# Mutations in a minibinder against a probable glycine cleavage system H protein

The target was a probable glycine cleavage system H protein from Sulfolobaceae.

Target sequence: MAEVYGFKFPEDLLYDAEKHVWAKLENGNVITLGITDLGQYMIGRIFAVEPKEIGAKINSRTPVFTLESAKWVGKFRFPVEGEVIDVNKELIDHPEKINEDPYNAWIVKIKVEKIPQNFKPFSEVKSYFEKEGERIAKR

Starting binder sequence: MPFSFDKVYRKFKKNTGLSVDKFVESEEFKKLVSGNPYFSLEEKKEKFKKYLNGEVDHVKLEPI

All structures and outcomes were computed from models of the binding interface, and none was measured.

## Round 1: L61→N and E62→M

The binder mutations L61→N and E62→M were predicted to impair binding relative to the starting design, which remained the reference. Both original residues had packed against target K71, with L61 adding a backbone hydrogen bond and E62 a salt bridge. The mutant could not be placed reliably on the target, leaving its contacts unknown.

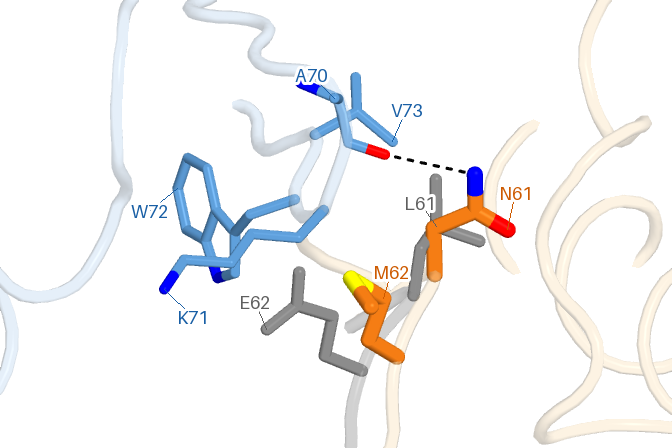
L61→N and E62→M near target A70, K71, W72 and V73, with old side chains gray, new ones orange and target residues blue. These views use one predicted model apiece and draw its polar contacts as dashes; some don't hold up in repeat predictions, and the text doesn't count them.

## Round 2: Y51→R and V59→L

With Y51→R and V59→L, predicted affinity fell sharply, and both were discarded. Binder Y51 had lain across target V73, G74 and K75, while V59 paired with the V73 backbone. No trustworthy pose emerged. Arginine may suit that partly nonpolar, lysine-flanked patch poorly, but its effect was not isolated.

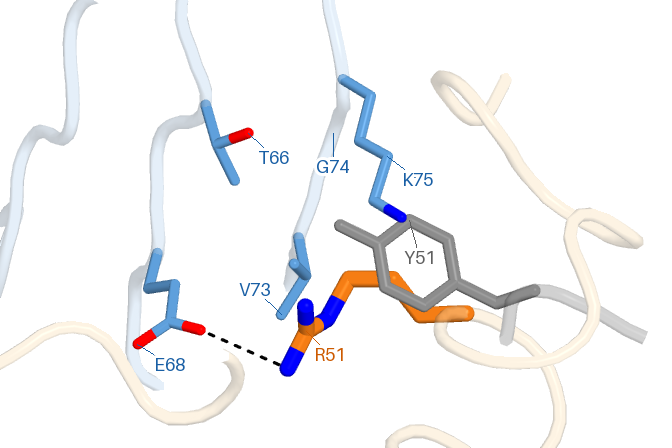
Y51→R beside target V73, G74 and K75.

## Round 3: D6→H

D6→H was predicted to improve binding greatly, and the mutant became the reference. The aspartate had only grazed target E50, T66 and V73. Histidine packed against T66 and E68 and hydrogen-bonded to E68 through backbone and side chain, although binder F5 stopped packing there. The gain probably reflected both the closer fit and the removal of a negative charge near the target's glutamates.

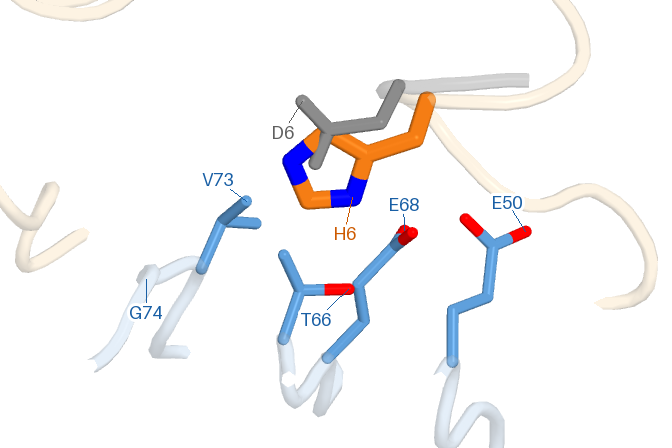
D6→H among target E50, T66, E68 and V73.

## Round 4: S4→V and Y51→V

Combining S4→V with Y51→V caused a large drop in predicted affinity, so the reference stood. Valine could reproduce neither the hydroxyl bond from binder S4 to target E68 nor the broad ring of Y51. Either loss may have mattered, but the modelled complex was too uncertain to tell.

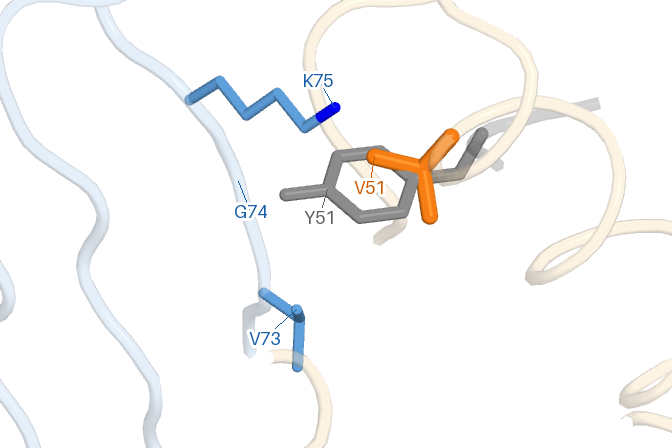
Y51→V beside target V73, G74 and K75.

## Round 5: N36→D

N36→D left predicted affinity essentially unchanged and was not kept. The asparagine, in a binder loop, had only brushed target A70, and aspartate made no lasting contact. Neither polar side chain appeared to contribute much.

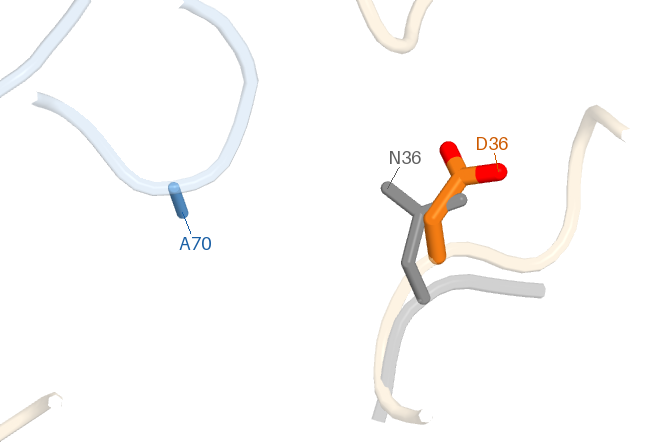
N36→D near target A70.

## Round 6: V59→Y

Predicted affinity fell steeply with V59→Y, which was rejected. This binder strand position kept its backbone hydrogen bond to target V73, and the new ring packed against V73, but binder F48 lost its own contact there. The bulkier residue may have crowded out a neighbour that fitted better.

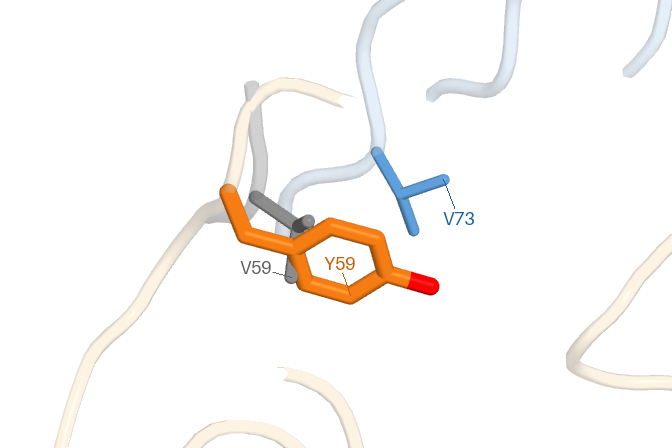
V59→Y beside target V73.

## Round 7: M1→R and E62→A

Together, M1→R and E62→A were predicted to improve binding, and both were carried forward. M1 had skimmed target F47, whereas R1 had no stable partner. A62 packed against target K71, as the glutamate had.

Binder Y51 lost its backbone hydrogen bond to target K75, but the terminal I64 now packed against target M42 and K71 and formed a backbone hydrogen bond to R135. The smaller residue at 62 may have let the tail settle, although neither mutation was tested alone.

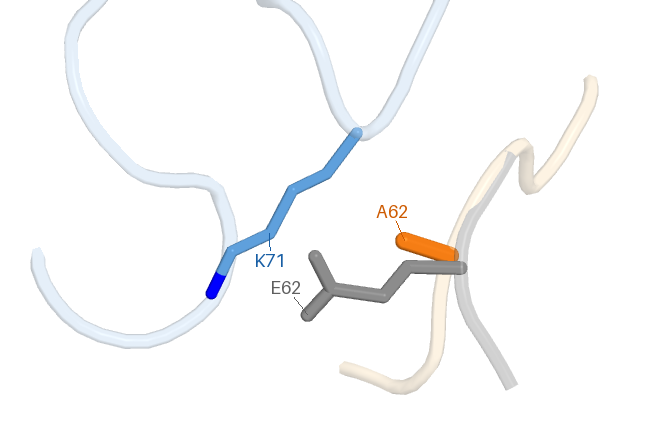
E62→A beside target K71.

## Round 8: L32→V and N36→V

Predicted affinity rose with L32→V and N36→V, giving a new reference. Position 32, in the binder's third helix, had no persistent target contact before or after. V36 packed against target A70, which asparagine had scarcely reached. This nonpolar pairing plausibly helped where aspartate had not, though an indirect effect of V32 remained possible.

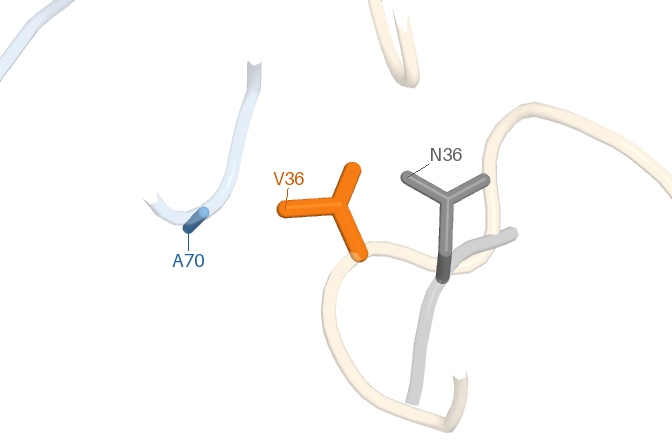
N36→V near target A70.

## Round 9: D57→F and P63→A

D57→F with P63→A was predicted to impair binding severely, and neither was retained. F57 kept the backbone pairing with target K75 and reached W72, but gave up the aspartate's packing on K75 and salt bridge to R77. A63 lost a faint contact with target K71. Binder V36 also left A70, and I64 left M42 and R135, suggesting disruption beyond the lost charge pair.

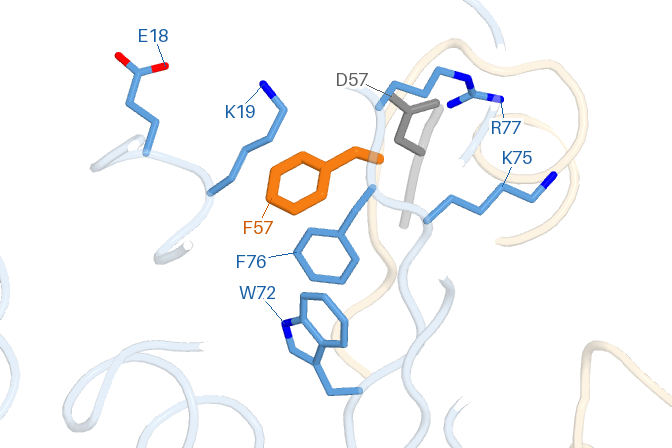
D57→F near target W72, K75, F76 and R77.

## Round 10: H6→K and P63→D

H6→K and P63→D lowered predicted affinity substantially and were dropped. Lysine formed a salt bridge with target E50 and a hydrogen bond to T66, but lacked histidine's packing on T66 and E68 and its side-chain bond to E68. D63 only grazed target K71 and R139, and binder V36 lost A70. The new charge pair apparently could not offset losing the histidine ring, the proline's rigidity, or both.

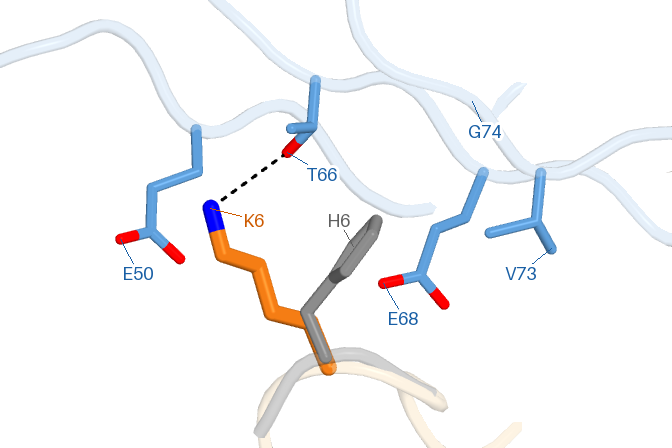
H6→K among target E50, T66 and E68.

## Round 11: I64→G

I64→G was predicted to impair binding, so isoleucine stayed. Glycine lost the packing against target M42 and K71, and its backbone bonded to R139 instead of R135. Binder V36 also parted from A70. The hydrophobic side chain therefore seemed to anchor the binder's tail.

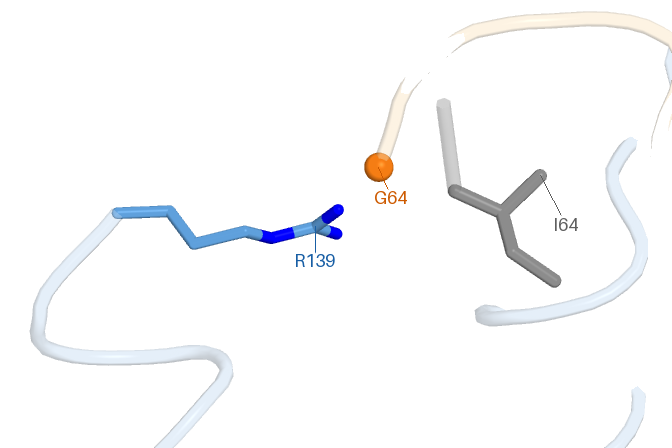
I64→G near target R139, with the old binder superimposed on the new pose.

## Round 12: F3→W

F3→W made no appreciable difference to predicted affinity, and the reference was retained. Both rings, in the binder's opening loop, made only marginal contact with target F47 and E68, so the larger surface apparently went unused.

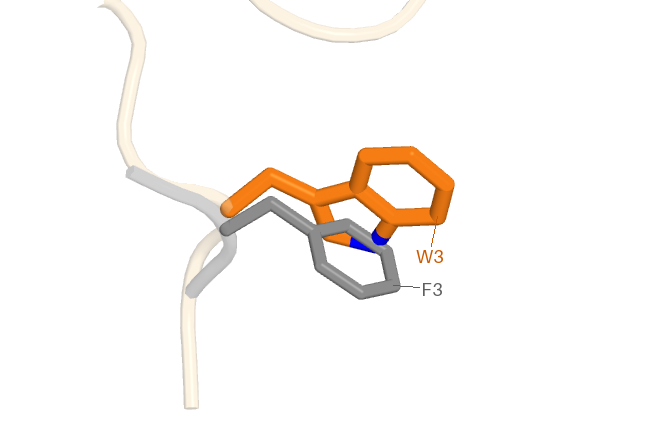
F3→W, with no target residue close enough to be drawn.

## Round 13: G54→S

Predicted affinity held steady with G54→S, which was not adopted. Serine hydrogen-bonded to target K75, which glycine had hardly touched, and binder Y51 regained its backbone bond to K75. Such surface bonds may gain little because they replace bonds to water.

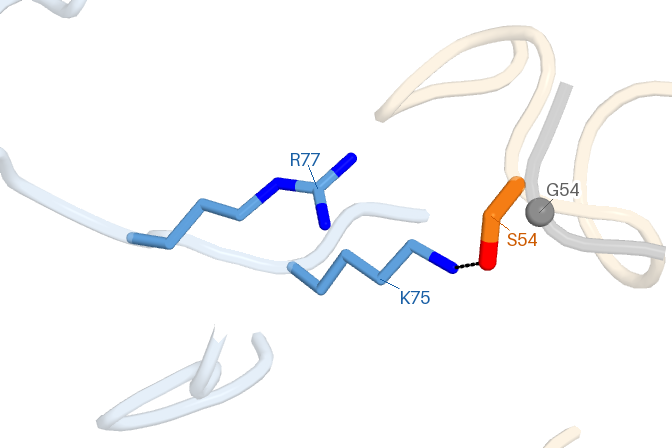
G54→S near target K75 and R77.

## Round 14: R1→Y and L61→A

R1→Y and L61→A brought a large fall in predicted affinity and were discarded. Y1 lost arginine's slight contact with target F47. A61 kept both the backbone bond and packing with target K71, yet binder V36, A62 and I64 stopped packing against target A70, K71 and M42, respectively. Leucine's bulk may have supported these surrounding contacts, though a role for position 1 was not excluded.

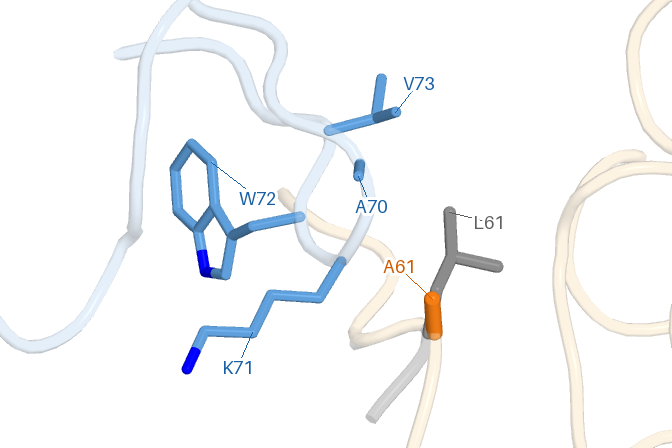
L61→A beside target A70, K71, W72 and V73.

## Round 15: R10→F and L61→P

The pair R10→F and L61→P was predicted to impair binding strongly, leaving the reference in place. Phenylalanine abolished the salt bridge to target E50 and found no replacement contact. Proline, which lacks an amide hydrogen, still packed against target K71 but lost the backbone bond. The surrounding contacts lost in round 14 disappeared again. Either mutation could have been costly.

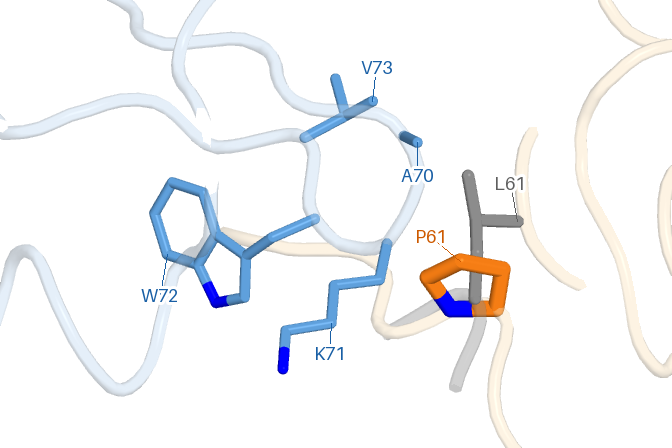
L61→P beside target A70, K71, W72 and V73.

## Round 16: K60→A and A62→E

With K60→A and A62→E, predicted affinity stayed about level, and neither was kept. Binder position 60 remained at the fringe of target K71 and W72. E62 added a salt bridge to K71, while binder V36 shifted from A70 to K71. Restoring glutamate at no evident net cost cautioned against crediting round 7 to alanine alone.

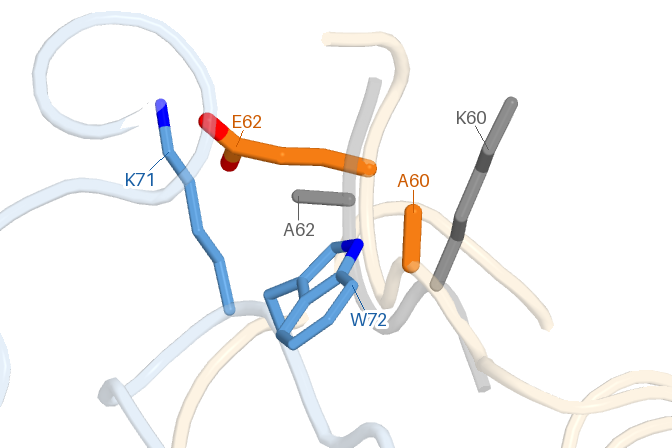
K60→A and A62→E near target K71 and W72.

## Final design: M1→R, D6→H, L32→V, N36→V and E62→A

The round 8 design was the best overall, with a confidently modelled interface and predicted affinity far above that of the starting binder.

Final binder sequence: RPFSFHKVYRKFKKNTGLSVDKFVESEEFKKVVSGVPYFSLEEKKEKFKKYLNGEVDHVKLAPI

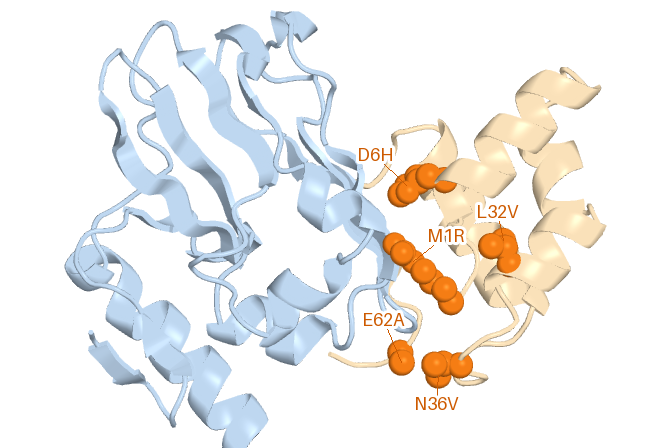
The final complex, with the target pale blue, the binder pale orange and side chains differing from the start as orange spheres.

The predictions favored a binder whose positions 57, 59 and 61 paired with the backbone of target K75, V73 and K71. The preferred side chains were aspartate at 57 for target R77, compact valine at 59 and leucine at 61, with aromatic F48 and Y51 covering target V73. At the target's acidic patch, the best design offered histidine at 6 and serine at 4 to E68, and arginine at 10 to E50. Nonpolar residues at 36 and 64 met target A70 and M42, while positions 3, 54, 60 and 62 appeared tolerant.

The predictions argued against aspartate at 6, a bulky ring at 59 and glycine at 64. Less directly, paired mutations warned against lysine at 6 and against replacing binder Y51, D57, L61 or P63.